Mutations in a minibinder against a metallo-beta-lactamase domain-containing protein

The target was a metallo-beta-lactamase domain-containing protein from Bacteroidota.

Target sequence, possibly one domain of the protein: MIKVEKFVVNPLGENSYILYDETGDCIFIDPGFYYEEEHQEIKDYVRENNLTPVKITNTHCHFDHIMGVEFVRNEFKIPFYAHAADVFWVEKAVAQGQMFGFEMNEVAPADAFLLEHEFVEFGNSRLQIIHVPGHSPGHVVFYGEKDKILIAGDVLFYGSIGRTDLPGGNYETLISNIKNKLFVLPDDTTVFCGHGPETKIGFEKRTNPFLI

Starting binder sequence: MKIVRLSTLEELVEFLEENGIEISPKLSERNLVQLRAGDEPKIVNLEPSEEVGVKFNVSTDENGDLVIRFVDREGKIRMIITLKTDGEIEAELE

In silico complex, binder last:
């Protein structure tokens, strides 16, 4: 069974995730750890729970979701995976931070690319990779069918959807992909978002004001 | 359908409030918008206060202008704000 641990971090209130199972192997999803005390909290969490980090895997590469990639990559000596269509966002991390008034360190390129129809694997667990562009061109979500979980990044939120005004975004594409790729998942699927509280596929299908 | 032209952040905030969309006083977060008013760009939070019962979303149109849609709980558009690339602000009431 996958345990999902959420950390609300950085000035943008970004949800970073550690996922692990009974083996203690874990992955980081969208590490946005920015402040030194956030870095320390993560080091303590991994040690105190006897976790073994194996990879970083991102839903997308906007600056607030990669602020902690270099820290995690160097602390635990693990690779960083992202979709190839978001490579330009990794390269532009500093510039994007500056645009919104935040300092940002450079992030080295992804070590490997996420491919649709493949899985992210750790311990005895796996997550399906689904390409859901619209918020960013390389946005993926991670679906755990057995555990009924979806790590959705900034595609779908409680009562809202991702913005589509940043480079590579597209409103009609995002709406179409949510309806065709996410709303076909079981209604009781728990959605862990890139910002804010979790939600459920069935709830958003019935009530989301941008989708109904 | 009424289109109103606005020139400043202060005018925009006043217009939103006059039309029942009180903006949250807390600097929050993740949907900050860059307002280009001809001087220096300003980063602003236009997120409605929770009790107003509307949500907003930011996109671009075919001209590259920023479009902010305010929608109620039933999905009906209450207002559209367009931040034009030349710095002009248009508000459309539904």
């Amino acid at each position: 069974m996958i345990k999902v641990e959420k950390f609300v971090v950085n000035p943008l209130g970004e949800n970073s995730y550690i996922l692990y199972d009974e083996t203690g192997d874990c992955i980081f999803i969208d590490p946005g750890f920015y402040y030194e005390e956030e870095h320390q909290e993560i080091k303590d969490y991994v040690r105190e729970n006897n976790l073994t980090p194996v990879k970083i895997t991102n839903t997308h590469c906007h600056f607030d979701h990669i602020m902690g990639v270099e820290f995690v990559r160097n602390e635990f000596k693990i690779p960083f995976y992202a979709h190839a269509a978001d490579v330009f966002w990794v390269e532009k991390a500093v510039a994007q931070g500056q645009m919104f008034g935040f300092e940002m360190n450079e992030v080295a390129p992804a070590d490997a690319f996420l491919l649709e129809h493949e899985f992210v694997e750790f311990g005895n667990s796996r997550l399906q990779i689904i390409h859901v562009p619209g918020h960013s061109p390389g946005h993926v979500v991670f679906y755990g069918e057995k555990d009924k979980i979806l790590i959705a990044g900034d595609v779908l939120f409680y009562g809202s959807i991702g913005r589509t005004d940043l480079p590579g975004g597209n409103y009609e594409t995002l709406i179409s992909n949510i309806k065709n790729k996410l709303f076909v998942l079981p209604d009781d699927t728990t959605v862990f978002c890139g910002h804010g509280p979790e939600t459920k596929i069935g709830f958003e299908k019935r009530t989301n004001p941008f989708l109904i | 359908m009424k289109i109103v032209r606005l020139s400043t952040l202060e005018e925009l905030v006043e217009f939103l409030e006059e039309n029942g969309i009180e903006i949250s006083p807390k600097l929050s977060e993740r949907n900050l918008v860059q307002l280009r008013a001809g001087d220096e760009p300003k980063i602003v939070n236009l997120e409605p206060s929770e009790e107003v019962g509307v949500k907003f979303n930011v996109s671009t149109d075919e001209n590259g202008d920023l479009v902010i849609r305010f929608v109620d709980r039933e999905g009906k558009i209450r207002m559209i704000i367009t931040l034009k690339t030349d710095g002009e602000i248009e508000a459309e009431l539904e």

All structures and binding outcomes below were computed predictions, with no experiments to support them.

1. The binder mutation V71T, in strand 6, was predicted to be strongly deleterious relative to the starting design, which remained the baseline. V71 had rested against target P209 and F210, whereas the variant could not be placed reliably. Threonine is about the size of valine, so the likely problem was a polar hydroxyl on a nonpolar patch.

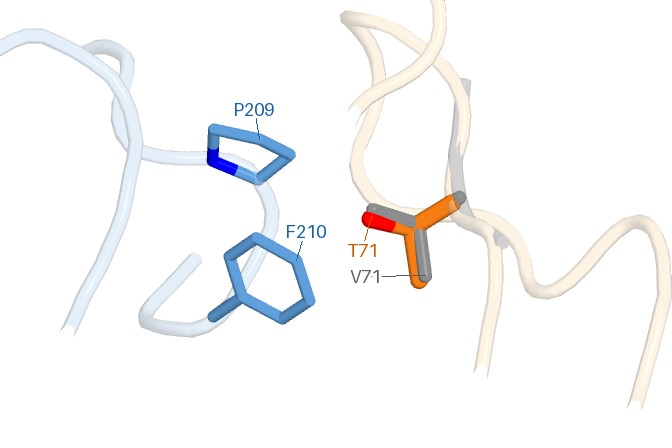
V71T overlaid on the baseline pose, with the old side chain in gray, the new one in orange and target P209 and F210 in blue. Here and below, any dashes link polar atoms that lie close in one sampled model; the text follows the consensus of the predictions, so the two can differ.

2. R30L, in a binder loop, made the modelled interaction much weaker and was dropped. The arginine had lain against target H195. With leucine there was no dependable pose, leaving no new contacts to explain the loss.

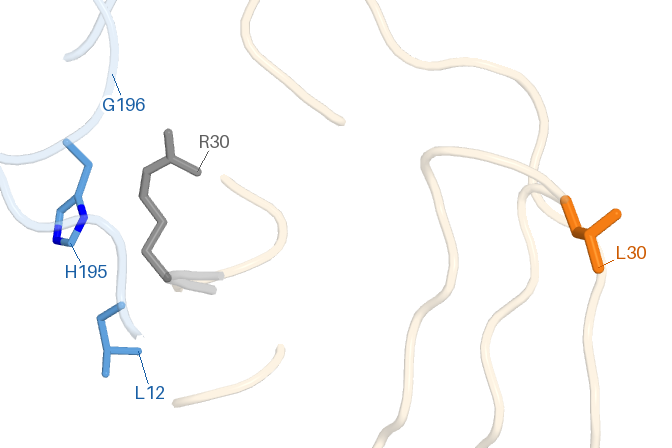
R30L overlaid on the baseline pose, near target L12, H195 and G196.

3. The loop mutations L27P and R30P, together with K55R in strand 5, were predicted to be beneficial. P27 met target F102, where L27 had made no steady contact, while P30 only grazed target L12 and H195. R55 kept the lysine's contact with target F210, reached G159 and hydrogen-bonded to the Y158 backbone. The prolines may have stiffened the loop, and arginine suits backbone carbonyls, but no single mutation could be credited. All three entered the baseline.

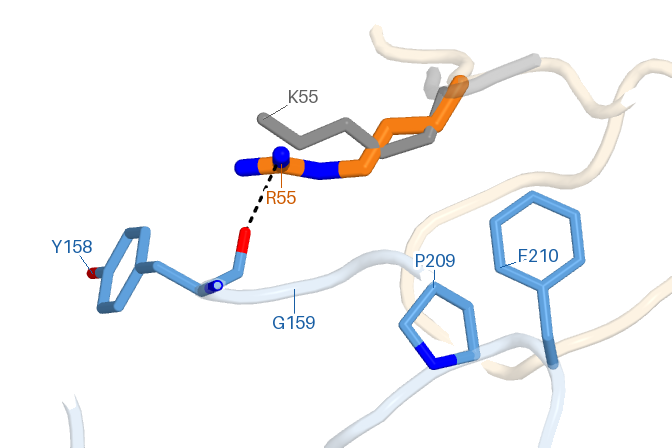
K55R with target Y158, G159, P209 and F210.

4. With R55N, the modelled interaction became much weaker, and R55 was retained. The arginine had bonded to the backbone of target Y158 and lain along G159 and F210, but the variant had no reliable placement. Asparagine is also a hydrogen-bond donor, so it probably lacked the reach of arginine or lysine.

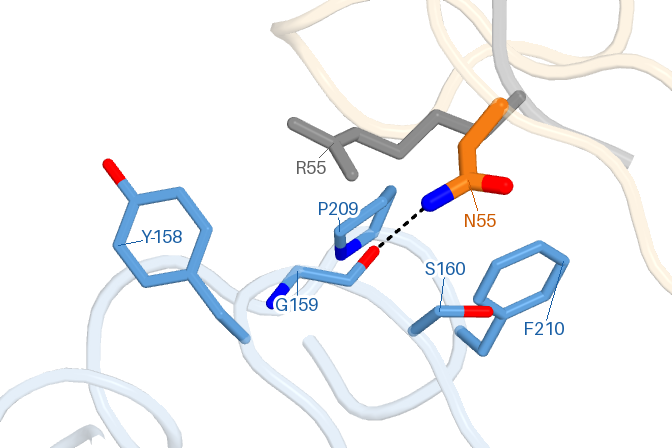
R55N with target Y158, G159, S160 and F210.

5. E29M, in the binder loop carrying the new prolines, was predicted to be strongly beneficial and joined the baseline. E29 had only brushed target L12. M29 settled against target L12, F63, D64 and F100, and its backbone hydrogen-bonded to R163 and to the L12 backbone. Binder P30 also gained a contact with target F157. A flexible nonpolar side chain plausibly suited this largely hydrophobic pocket, and removing a negative charge near D64 may have helped too.

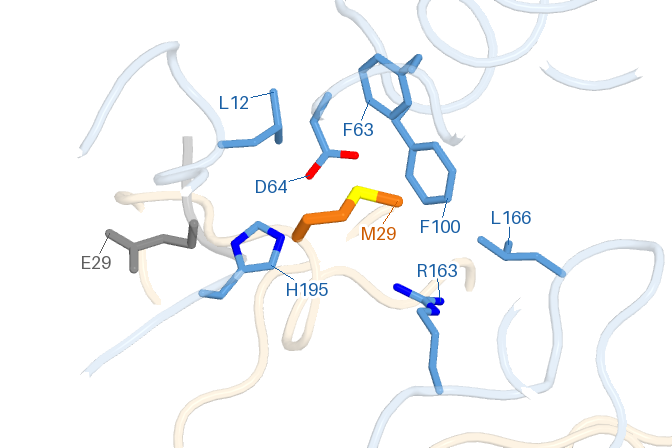
E29M with target L12, F63, D64, F100 and R163, the old binder overlaid on the new pose.

6. The loop mutation E74Q was predicted to be neutral and was not adopted. Glutamate and glutamine both made only glancing contact with target I212, suggesting that the charge mattered little at this edge of the interface.

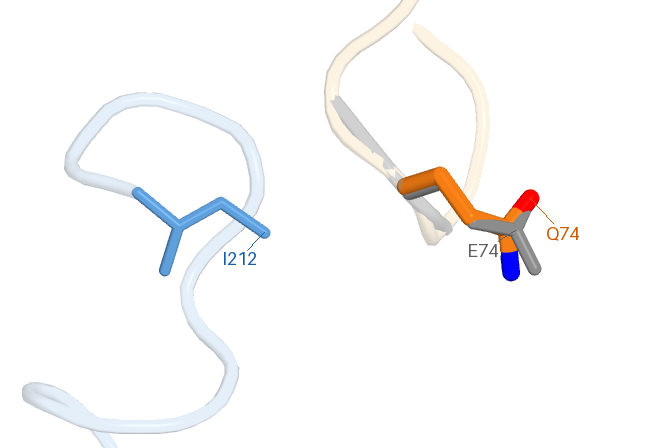
E74Q beside target I212.

7. S59H, in strand 5, left the modelled interaction about as strong as before. Histidine touched target Y171, as serine had. Elsewhere, binder R69 gained a hydrogen bond to Y171 and binder P27 lost its contact with target F102, changes that may have offset each other. The baseline kept S59.

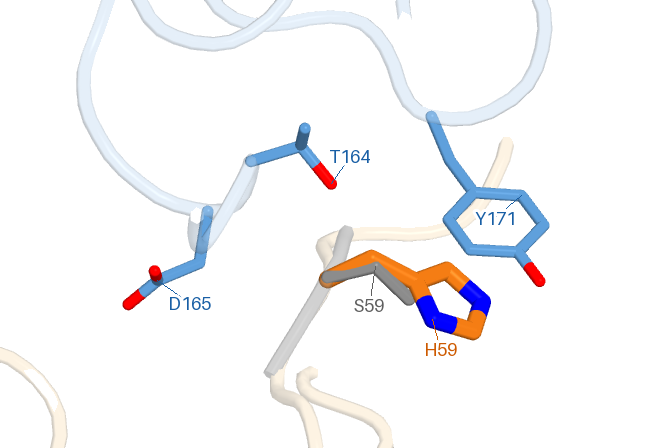
S59H with target T164, D165 and Y171.

8. N57Y, also in strand 5, was predicted to be strongly deleterious and was discarded. N57 had hydrogen-bonded to the backbone of target I161 and G162 while sitting against I161 and F210. The tyrosine variant gave no trustworthy pose. A large ring probably could not replace a small amide fitted so closely to the target's main chain.

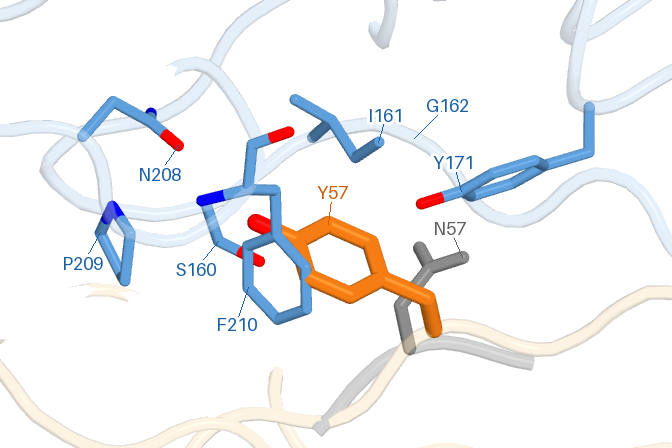
N57Y overlaid on the baseline pose, near target I161, G162, Y171 and F210.

9. N57W greatly weakened the modelled interaction, so N57 stayed. Tryptophan lay against target Y171 and F210 but made none of the asparagine's bonds to I161 and G162. Binder R55 also lost its hold on target Y158 and G159. Together with the tyrosine result, this suggested that aromatic bulk was a poor trade for well-placed hydrogen bonds here.

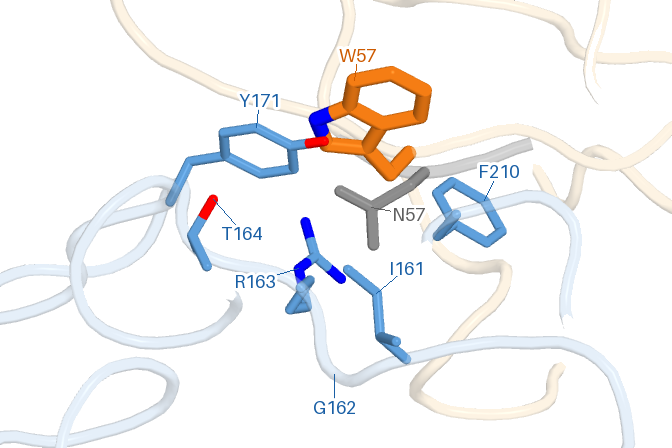
N57W with target I161, G162, Y171 and F210.

10. With F56M, in strand 5, the modelled interaction got stronger, and the mutation was carried into the baseline. Both side chains only skimmed target S160 and F210, and binder M29 lost its backbone hydrogen bond to target L12. The contacts did not explain the gain.

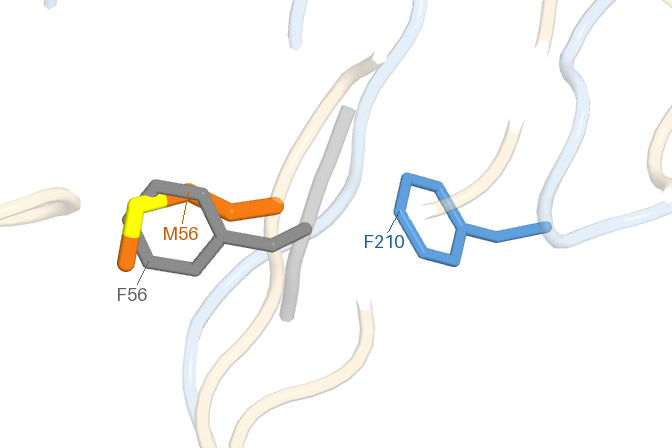
F56M beside target F210.

11. L32V, in strand 3, was predicted to be deleterious and was not kept. Valine preserved both the leucine's contact with target F100 and its backbone hydrogen bond to target R163. The shorter side chain may have fitted the phenyl ring less snugly, although no contact was lost outright.

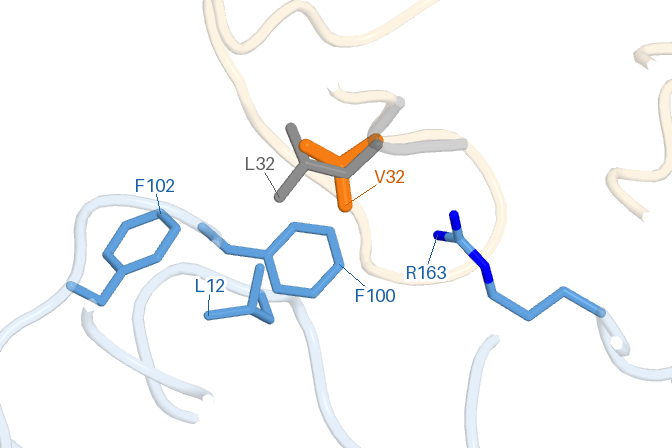
L32V with target L12, F100, F102 and R163.

12. R55H made the modelled interaction much weaker, and the baseline was unchanged. Histidine still touched target G159 and F210 but lacked the arginine's hydrogen bonds to the Y158 and G159 backbone. Binder S59 lost contact with target Y171, although binder M29 regained its backbone bond to target L12. As with asparagine, insufficient reach was a likely cause.

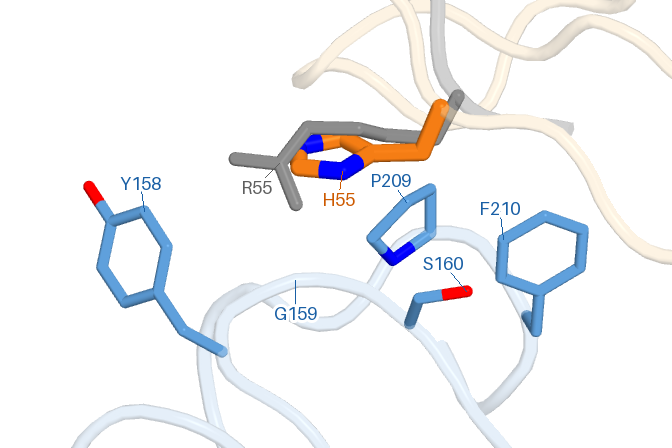
R55H with target Y158, G159, S160 and F210.

13. E74F was predicted to be strongly deleterious and was rejected. E74 had grazed target I212, whereas phenylalanine found no steady partner and the binder shifted. Binder R55, V58 and R73 gained contacts with target Y171, D165 and I212, respectively. However, R55 lost its bond to target Y158 and its packing against G159, and binder N57 lost its bond to target I161. The cost seemed to lie in this disturbance of strand 5, though how the ring caused it was unclear.

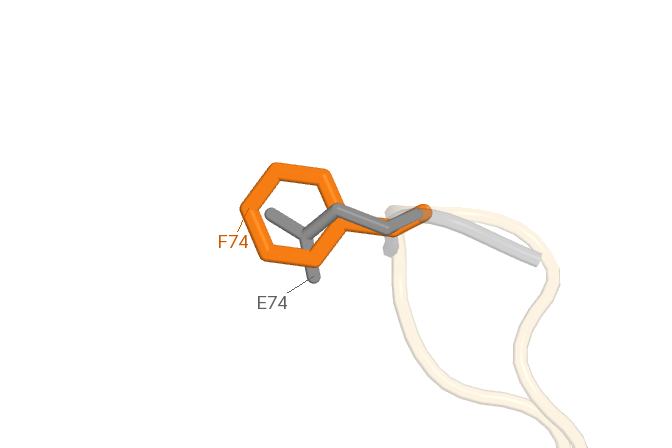
E74F, with the old binder overlaid on the new pose.

14. M29A weakened the modelled interaction, and M29 was retained. Alanine kept the contact with target L12 and the backbone bond to R163, added a backbone bond to L12 and touched H195. Binder L32 also reached target F102. The methionine's contacts with target F63, D64 and F100 were gone, however, suggesting that filling the pocket was worth more than these additions.

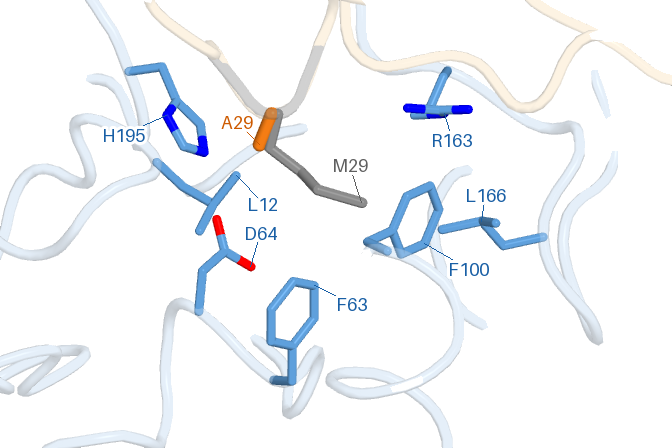
M29A with target L12, F63, D64, F100, R163 and H195.

15. The loop mutation G75D was predicted to be strongly deleterious and was set aside. G75 had lightly touched target P209 and I212. Aspartate made no lasting contact, and binder R55 lost its hydrogen bond to the target Y158 backbone. Glycine allows backbone conformations that other residues adopt poorly, so replacing it may have strained the loop.

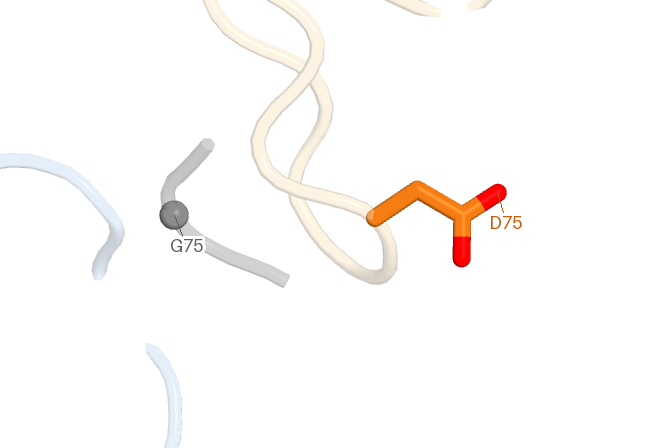
G75D, with the old binder overlaid on the new pose.

16. Combining the loop mutations P27W, M29I and D72I made the modelled interaction much weaker, and none was kept. In the baseline, P27 met target F102, M29 occupied the pocket formed by target L12, F63, D64 and F100, and D72 brushed target P209. The variant could not be positioned with confidence. Branched isoleucine may have fitted the pocket poorly, but the bulky tryptophan or the loss of the aspartate could equally have been responsible.

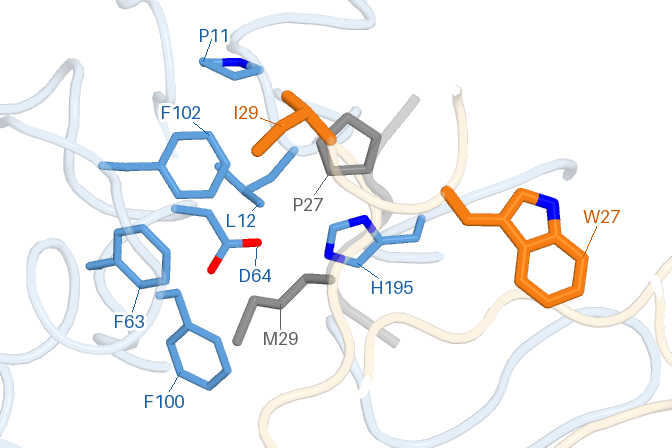
M29I and P27W overlaid on the baseline pose, near target L12, F63, D64, F100 and F102.

17. M56V was predicted to be deleterious, so M56 stayed. Methionine had only skimmed target S160 and F210. The valine's backbone hydrogen-bonded to S160, and binder R55 and T60 gained contacts with target P209 and D165, respectively. Against that, R55 lost its bond to target Y158, binder P27 left target F102, and binder S59 left target Y171. Since methionine fared better than both phenylalanine and valine while hardly meeting the target, it may have acted by setting the position of strand 5.

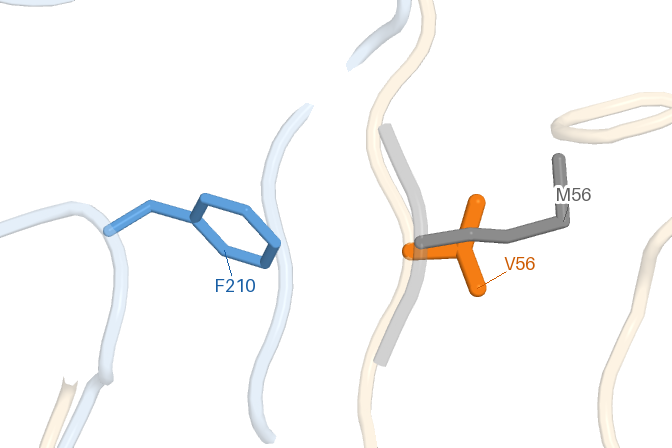
M56V beside target F210.

18. E74V left the modelled interaction essentially unchanged and was not adopted. Like glutamate and glutamine, valine made only marginal contact with target I212. The position thus seemed to tolerate modest side chains, polar or not, which pointed to size or shape as the trouble with phenylalanine.

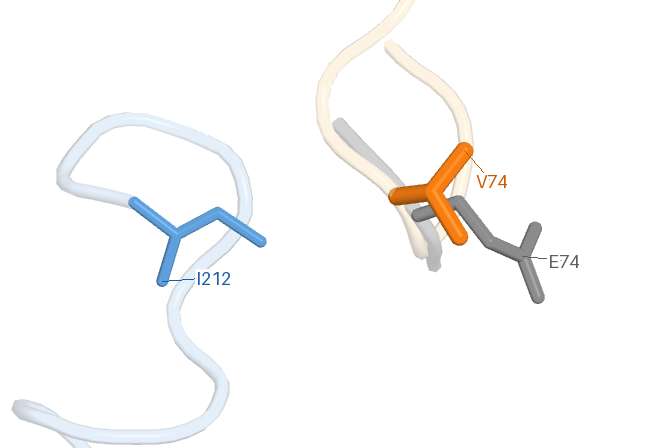
E74V beside target I212.

The best design was the baseline reached in trial 10, carrying L27P, E29M, R30P, K55R and F56M. Its interface was predicted with confidence, and its modelled interaction was much stronger than that of the starting design.

Final binder sequence: MKIVRLSTLEELVEFLEENGIEISPKPSMPNLVQLRAGDEPKIVNLEPSEEVGVRMNVSTDENGDLVIRFVDREGKIRMIITLKTDGEIEAELE

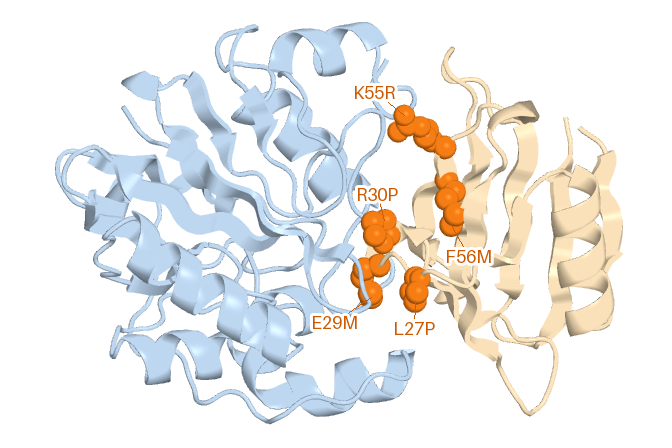
The final complex, with the target in pale blue, the binder in pale orange and the side chains that differ from the start as orange spheres.

The predictions favored a binder that held two regions of this target. Along the target loop from Y158 to D165, they favored hydrogen bonds from binder strand 5 to the target's main chain. These came from a long arginine at position 55 reaching Y158 and G159, a compact asparagine at 57 meeting I161 and G162, and the backbone of V58 pairing with T164. Around them, nonpolar binder V71 covered target P209 and F210, binder S59 and R69 engaged target Y171, and binder L66 lay against target D165.

At the pocket of target L12, F63, D64 and F100, the predictions favored a long, flexible, nonpolar side chain at binder position 29, where methionine gave the largest gain. Binder L32 and I43 added contacts with F100, and leucine was preferred to valine at 32. Binder P27 met target F102 and P30 met target F157 and H195, though the prolines were only introduced together with R55. Methionine was also preferred at binder position 56, despite little direct contact.

On the binder, the predictions disfavored shortening the side chains at 29, 32 and 55, large aromatics at 57, threonine at 71, leucine at 30 and valine at 56. Even at the rim, phenylalanine at 74 and aspartate in place of G75 were costly, so sparse contact with the target did not make a position safe to mutate.